# Side-chain changes in a nanobody designed against AllR

The target was the HTH-type transcriptional repressor AllR from Alteromonadales.

Target sequence: MTNPLKRIQSVERAFSLLEAIAQLGGSARLNQLVEYCELNKTTAHGLLNTLVNLGYAERSETHYTLGARLTTLSEPINFQHQQIRVRFQSI

Starting nanobody, numbered sequentially along the chain: EVKLVESGGGLVQPGGSLRLSCAASGSISSLDLMGWYRQTPGKQRDLVADILTDGNTNYGDSVKGRFTISRDNTKNTVYLQMNSLKPEDTAVYYCYGSDENDNDYWGQGTQVTVSS

Here is the predicted structure of the unmutated complex.
């Protein structure tokens, strides 16, 4: 049995928070995210604030939403999808 | 029920300082998140700063480096030290708290006006 792959928790937790926002309908409160991700509240608060600073999350009053930087990050994928859609629509 | 009472607002010159206080009273079980929001007419309330019981803080981008949030857990009081004030900081400032059951509590608001 080889050693298990070493995983960096803060990376996993940050992406889990982004995925949780999406799964909770695109907008979620700190306590919802804490419960959904099963994270310590201080950890979730700090990671969410970092995600906001980076633009991957945004604050709207007491809720966290997905940030506009995710759209920019996904543009190469969206280009591939548009090429697929144009191919299918032309038939 | 929890009641939040703000104090310390007022009129100040640009570059000046103010300190806001907000005391929580009533049947407090736990306000593990406390903070300050501000609102100008016709806009949503914007986060200014918040702070957890353990002292972990967050700040809105426009106030970082100028404002400092702190709390005294024995008095259930949150403070906002506002330095280097600018006219764009003019707003009604609301104390905010939430408990572990996701209940929100809002103060009545205190006016801060930064004007020559």
């Amino acid at each position: 049995m080889t050693n298990p792959l070493k995983r960096i928790q803060s990376v996993e937790r940050a992406f889990s928070l982004l995925e949780a926002i999406a799964q909770l309908g695109g907008s979620a409160r700190l306590n919802q995210l804490v419960e959904y991700c099963e994270l310590n509240k201080t950890t979730a608060h700090g990671l969410l604030n970092t995600l906001v600073n980076l633009g991957y999350a945004e604050r709207s009053e007491t809720h966290y939403t997905l940030g506009a930087r995710l759209t920019t990050l996904s543009e190469p994928i969206n280009f591939q999808h548009q090429q697929i859609r144009v191919r299918f629509q032309s038939i | 029920e929890v009641k939040l009472v703000e104090s310390g607002g007022g009129l100040v010159q640009p570059g000046g300082s103010l300190r806001l206080s907000c005391a929580a009273s009533g049947s407090i079980s736990s306000l593990d998140l406390m903070g300050w929001y501000r609102q100008t007419p016709g806009k949503q309330r914007d986060l200014v700063a918040d702070i957890l019981t353990d002292g972990n803080t967050n700040y809105g981008d426009s106030v970082k480096g100028r404002f400092t949030i702190s709390r005294d857990n024995t008095k259930n009081t949150v403070y906002l030290q506002m330095n280097s004030l600018k006219p764009e900081d003019t707003a009604v400032y609301y104390c905010y708290g939430s408990d572990e059951n996701d209940n929100d509590y809002w103060g009545q608001g205190t006016q801060v006006t930064v004007s020559s």

All structures and statements about binding here come from computation, not from experiment.

## 1. N56L and T57S

The first variant carried N56L and T57S in CDR2. Binder N56 had packed against target T42 and hydrogen-bonded to H45, while binder T57 only grazed target H45 and N49.

Predicted affinity fell, and the starting design remained the parent. L56 lay against target T42 and H45 without the hydrogen bond, and S57 brushed only H45. Losing a polar partner for H45 may have mattered, although the two changes were not separated.

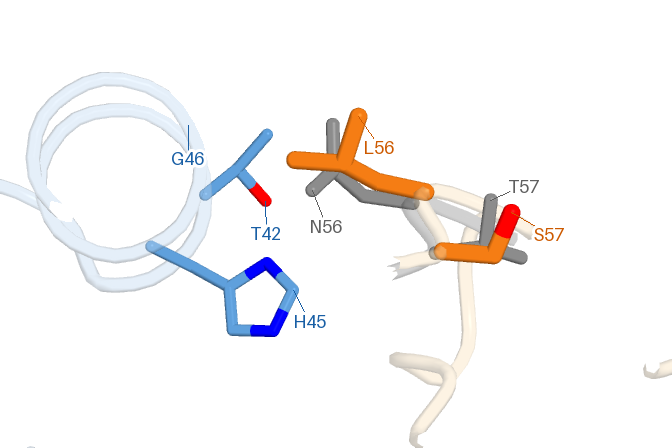
N56L and T57S beside target T42, H45 and G46, with old side chains in gray, new ones in orange and target residues in blue. Each close-up shows one of several predicted models, with close polar atoms joined by dashes; the text follows the consensus of the predictions, so the two can differ.

## 2. N58K

N58K replaced a CDR2 asparagine that had packed against target N49 and formed a hydrogen bond with it.

Predicted affinity decreased sharply, and the change was dropped. No reliable binding arrangement emerged. A long, positively charged lysine may be hard to accommodate against this helix, with target R59 nearby.

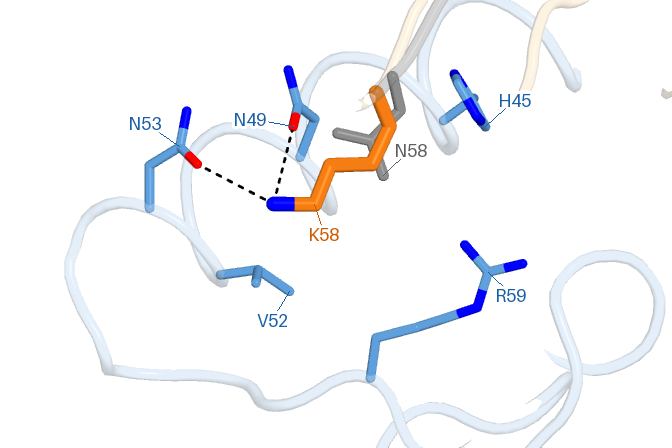
N58K with target H45, N49, V52, N53 and R59.

## 3. L33I and L52G

This variant combined L33I in CDR1 with L52G in CDR2. Binder L33 had made only faint contact with target L30 and H45, whereas binder L52 rested against K41, T42 and H45.

Predicted affinity decreased, so neither change was kept. The nanobody adopted a different pose, in which I33 packed against target K41 and H45 and the G52 backbone hydrogen-bonded to T42. Removing the leucine side chain at 52 probably took away support for the original pose.

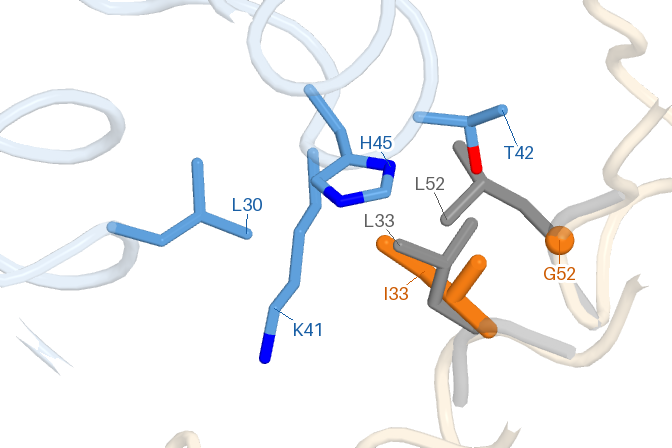
L52G and L33I near target L30, K41, T42 and H45, with the parent superimposed on the variant's pose.

## 4. D32E and D50T

D32E and D50T altered two aspartates. In CDR1, D32 had packed against target K41 and formed a salt bridge with it. In CDR2, D50 had a hydrogen bond to target H45 and a salt bridge to R59.

There was a large fall in predicted affinity, and the parent was retained. The variant could not be placed with confidence. Threonine cannot supply the charge that paired with target R59, a plausible cause, but the longer glutamate at 32 may also have contributed.

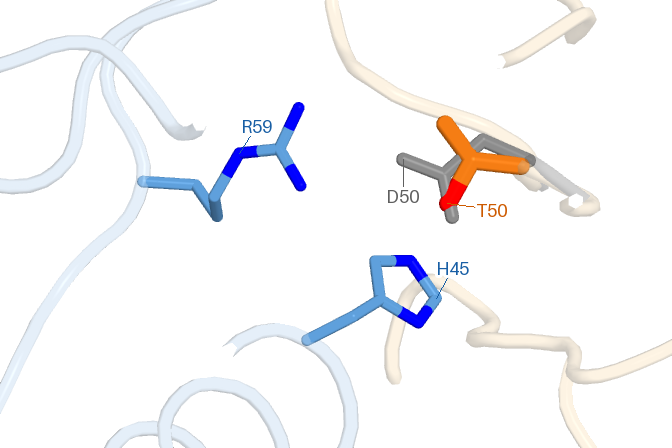
D50T with target H45 and R59, the variant superimposed on the parent's pose.

## 5. L33F and N58T

L33F enlarged the binder leucine that lightly touched target L30 and H45. N58T replaced the asparagine hydrogen-bonded to target N49.

Predicted affinity fell steeply, and both changes were discarded. The model gave no dependable pose. The aromatic ring may have crowded the interface, or threonine may have suited the surface around target N49 poorly; this variant could not distinguish the two.

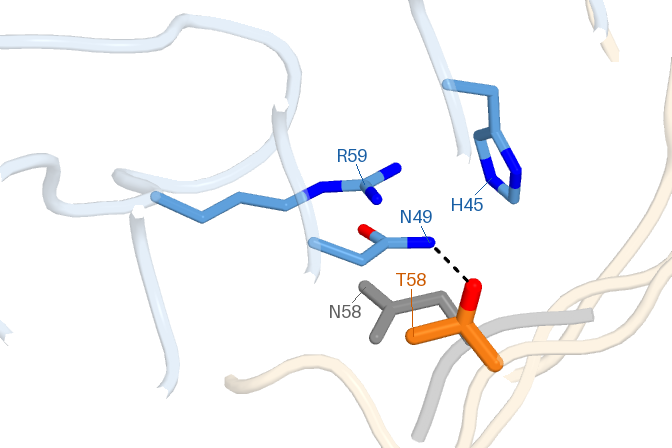
N58T beside target H45, N49 and R59.

## 6. D54Q and D104Y

D54Q in CDR2 was paired with D104Y in CDR3. Binder D54 had packed against and hydrogen-bonded to target T42, and binder D104 had formed a salt bridge with target R29.

Predicted affinity decreased, leaving the parent in place. Q54 only skimmed target T42, while Y104 lay against R29 and T62 with no salt bridge. Binder Y96 gained a hydrogen bond to target R59, but framework Q44 lost its contacts with target S60 and E61, and binder R45 lost its backbone hydrogen bond to E61. The added aromatic packing apparently did not make up for the lost polar interactions.

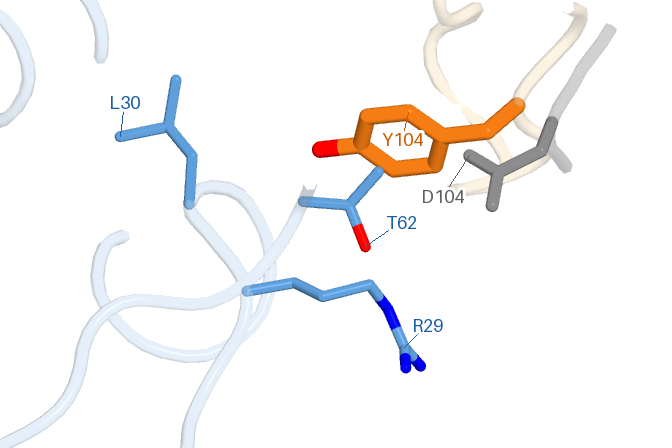
D104Y with target R29, L30 and T62.

## 7. D99H

D99H changed a CDR3 residue whose backbone had hydrogen-bonded to target N31.

The variant was rejected after a large decrease in predicted affinity. Its pose was uncertain. The earlier contact does not explain this, since histidine has the same backbone groups. The aspartate may have helped shape the loop, or its charge may have suited the region near target R29.

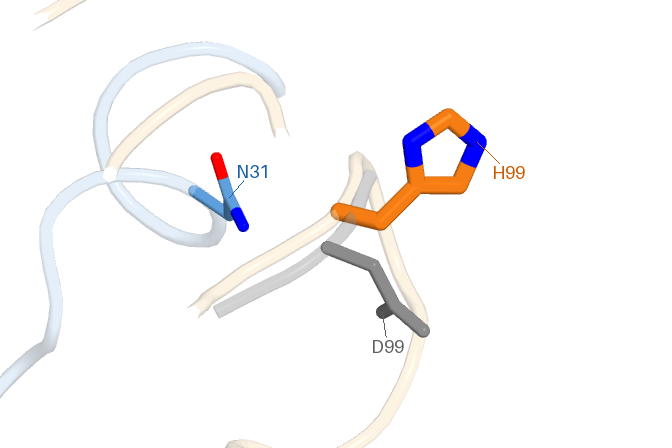
D99H next to target N31.

## 8. N56H

N56H placed an imidazole ring where the binder's asparagine had packed against target T42 and hydrogen-bonded to H45.

Predicted affinity rose, and this variant became the parent. H56 still lay against target T42 but showed no hydrogen bond to H45. Binder D102 gained a backbone hydrogen bond to target R29, and binder K64 lost its bond to target N53. These contacts do not clearly explain the gain, though a flat, polar ring may suit this site better than an amide or the leucine tried earlier.

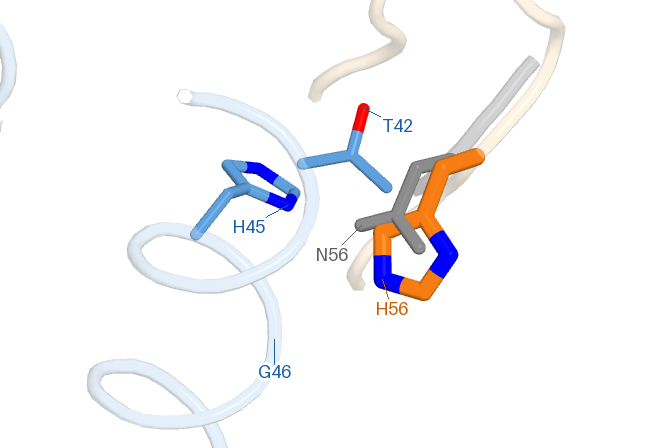
N56H with target T42, H45 and G46.

## 9. N58V and N101K

N58V removed the binder amide that hydrogen-bonded to target N49. The accompanying N101K changed a CDR3 residue with no persistent target contact.

Predicted affinity increased, and both changes were carried forward. V58 packed against target H45 and N49, while K101 also made no lasting contact. Binder H56 now hydrogen-bonded to target H45, and binder D32 lost its packing against K41 but kept the salt bridge. A compact nonpolar side chain may fit the helix face better than asparagine or lysine. The similarly shaped but polar threonine had been tried only alongside L33F, and an indirect effect of K101 could not be excluded.

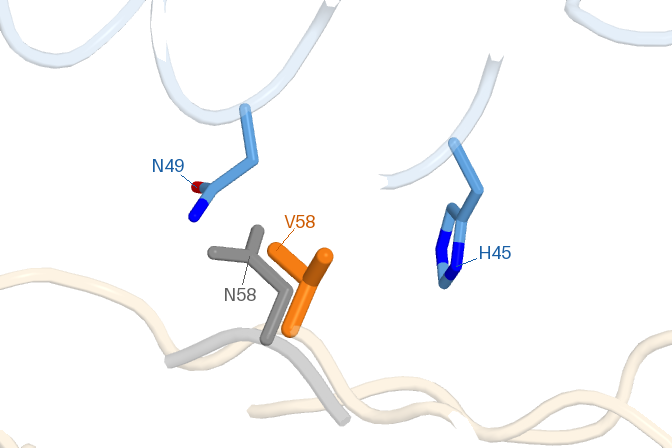
N58V against target H45 and N49.

## 10. L33P and L52V

L33P and L52V replaced two binder leucines. L33 had lightly touched target L30 and H45, and L52 had packed against K41, T42 and H45.

Predicted affinity fell, and the parent stood. P33 packed against target L30, and V52 reached K41 and H45 but not T42. Binder D32 gained backbone hydrogen bonds to target N31 and K41 and packed against K41 again, whereas binder D102 lost its packing on R29 and its hydrogen bond to N31. Proline may have reshaped CDR1 at the expense of CDR3 contacts, and valine may have underfilled the leucine's space.

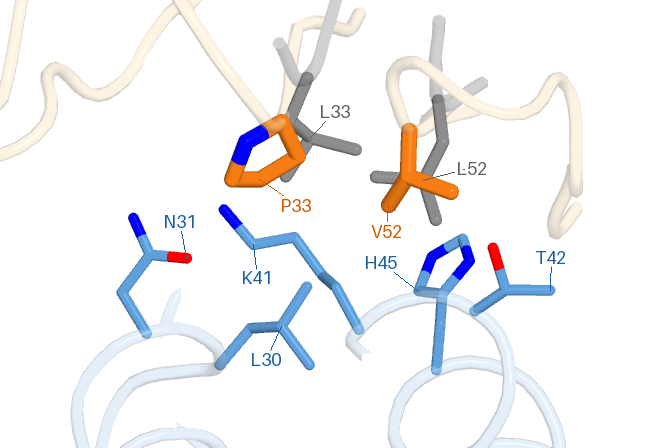
L52V and L33P with target L30, N31, K41, T42 and H45.

## 11. L52Y

L52Y alone introduced an aromatic ring at the CDR2 position that sat against target K41, T42 and H45.

A steep fall in predicted affinity followed, and the change was not kept. No trustworthy complex was obtained. Tyrosine was probably too large for a space that leucine already filled.

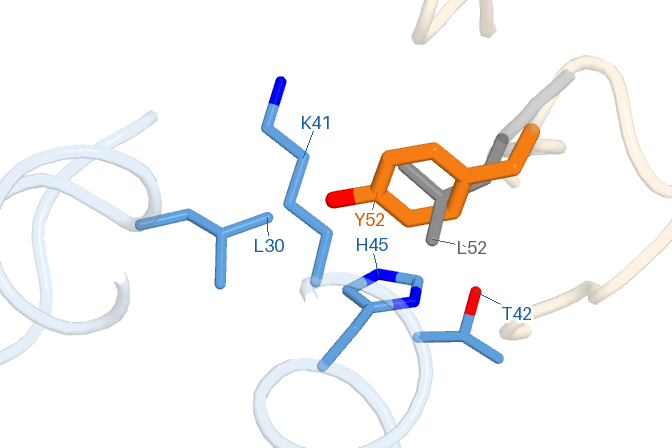
L52Y among target L30, K41, T42 and H45.

## 12. D32V and L52Y

Here L52Y, at the contact with target K41, T42 and H45, was combined with D32V. Binder D32 had formed a salt bridge with K41.

Predicted affinity decreased greatly, and the parent was unchanged. The pose was again unresolved. Valine cannot pair with the lysine's charge, but L52Y alone had produced a large fall, so the cost of D32V remained unknown.

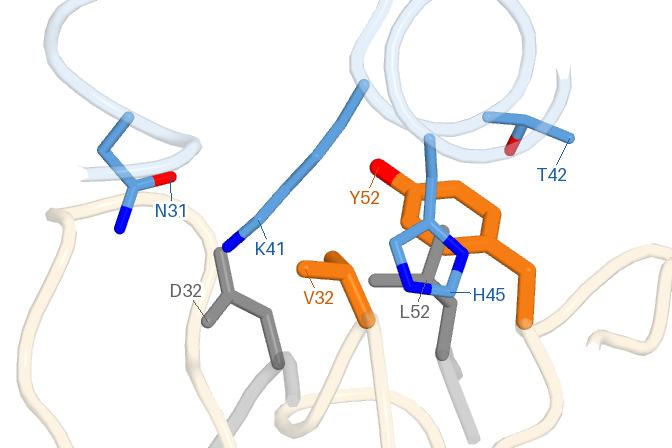
L52Y and D32V with target N31, K41, T42 and H45.

## 13. H56N and V58N

H56N and V58N restored two starting residues while keeping K101. Binder H56 had packed against target T42 and H45 and hydrogen-bonded to H45; binder V58 had packed against H45 and N49.

Predicted affinity decreased, so H56 and V58 stayed. N56 kept the contact with target T42 and the hydrogen bond to H45, N58 packed only against N49, and binder D32 regained packing on K41. Neither asparagine packed against target H45, suggesting that the histidine and valine helped as a pair by covering that residue.

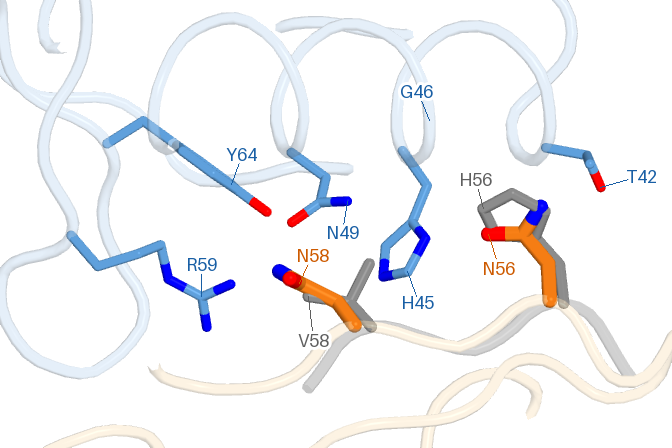
H56N and V58N with target T42, H45, G46, N49, R59 and Y64.

## 14. L52Y and Y96F

This variant joined L52Y, which replaced the leucine against target K41, T42 and H45, with Y96F. The latter removed the hydroxyl from a CDR3 tyrosine that packed against target T62.

Predicted affinity fell far below the parent's, and both changes were set aside. No binding mode was well defined. The tyrosine at 52 was probably sufficient to cause this, leaving little to be learned about F96.

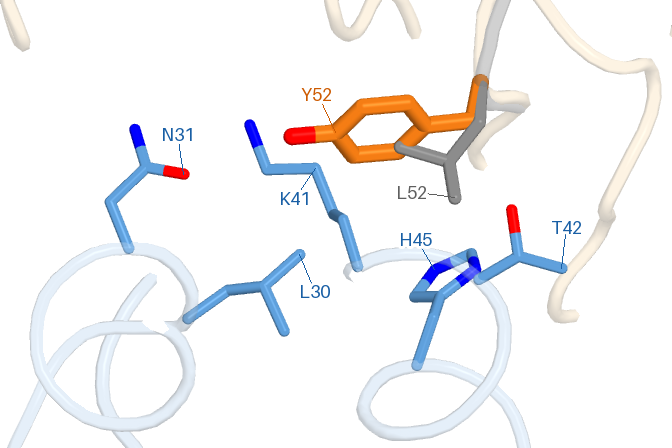
L52Y near target L30, N31, K41, T42 and H45, the variant superimposed on the parent's pose.

## 15. L33I and Y96Q

L33I altered the branching of the binder leucine that grazed target L30 and H45. Y96Q exchanged the ring against target T62 for a flexible amide.

Predicted affinity rose, making this variant the new parent. I33 packed against target L30, and Q96 maintained contact with T62. New hydrogen bonds linked binder D32, S98 and D104 to target N31, R29 and T62, respectively. Framework Q44 lost its contacts with target S60 and E61, and binder R45 lost its backbone bond to E61. The slimmer glutamine may have let CDR3 settle closer while isoleucine improved nonpolar packing, but neither change was tested alone. The earlier decrease with I33 may therefore have reflected its partner, L52G.

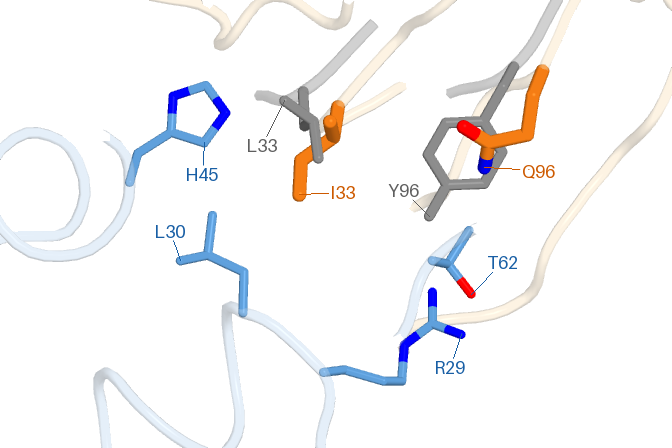
Y96Q and L33I with target R29, L30, H45 and T62.

## 16. T57D

T57D added a negative charge at a CDR2 position that only brushed target H45.

Predicted affinity was essentially unchanged, and the parent was kept. D57 touched target H45 just as lightly, and binder D61 gained packing against target N53. Position 57 appeared too peripheral for this change to matter much.

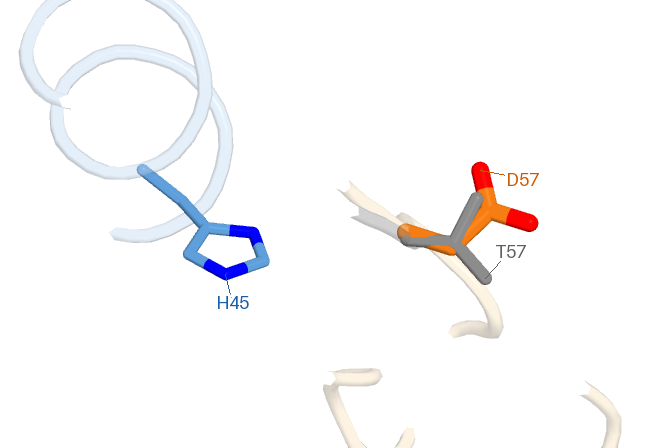
T57D beside target H45.

## 17. D50Y and Q96F

D50Y and Q96F introduced two aromatic residues. Binder D50 had hydrogen-bonded to target H45 and formed a salt bridge with R59, and binder Q96 had packed against T62.

Predicted affinity decreased sharply, and neither change was adopted. The variant had no reliable pose. As with D50T, loss of the charge facing target R59 was a likely contributor, although added bulk at either position could also have interfered.

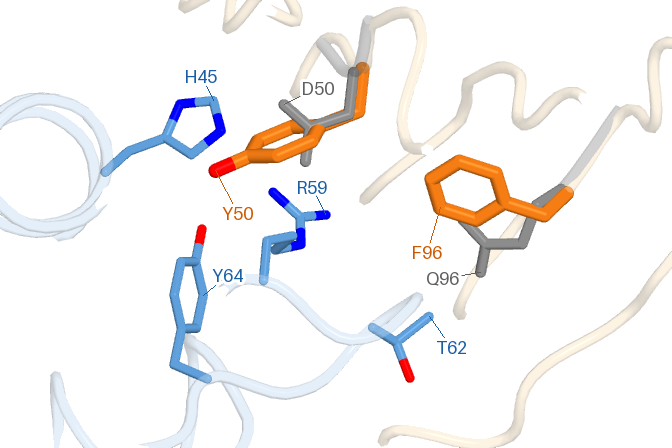
D50Y and Q96F with target H45, R59, T62 and Y64, the variant superimposed on the parent's pose.

## What the predictions favored

The best design was variant 15, carrying L33I, N56H, N58V, Y96Q and N101K. Its predicted affinity was far higher than that of the starting nanobody, and its interface was modelled with confidence.

Final sequence: EVKLVESGGGLVQPGGSLRLSCAASGSISSLDIMGWYRQTPGKQRDLVADILTDGHTVYGDSVKGRFTISRDNTKNTVYLQMNSLKPEDTAVYYCQGSDEKDNDYWGQGTQVTVSS

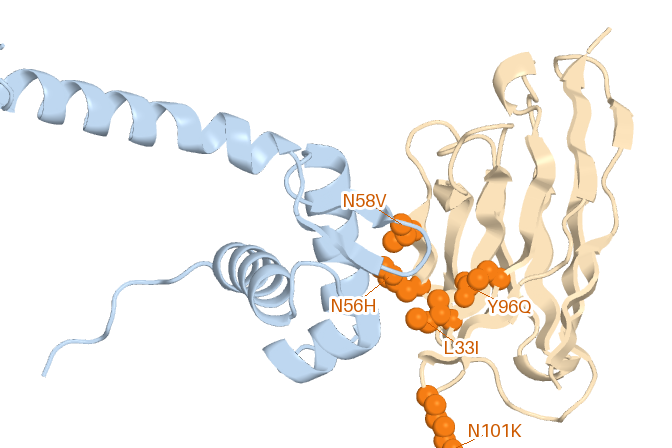
The final complex, with the target in pale blue, the binder in pale orange and side chains that differ from the start as orange spheres.

The predictions favored close packing on the target helix bearing K41, T42, H45 and N49. This came from a medium-sized aliphatic leucine at binder position 52, a polar histidine ring at 56 and a compact valine at 58, with D54 hydrogen-bonding to target T42. Isoleucine at binder 33, against target L30, and glutamine at 96, against T62, were favored as a pair.

Acidic binder residues met the target's positive charges: D32 paired with K41, D50 with R59, and D102 and D104 with R29. Variants replacing D32, D50 or D104 all had lower predicted affinity, though each carried a second change. Binder S98 added a hydrogen bond to target R29, and framework Y37, R45, L47 and W106 covered target R59 and E61.

The clearest changes to avoid, each with a large predicted cost on its own, were tyrosine at binder 52, lysine at 58 and histidine in place of D99. With less certainty, the predictions also argued against shrinking L52, removing the interface aspartates, or placing aromatic rings at 33, 50 or 104.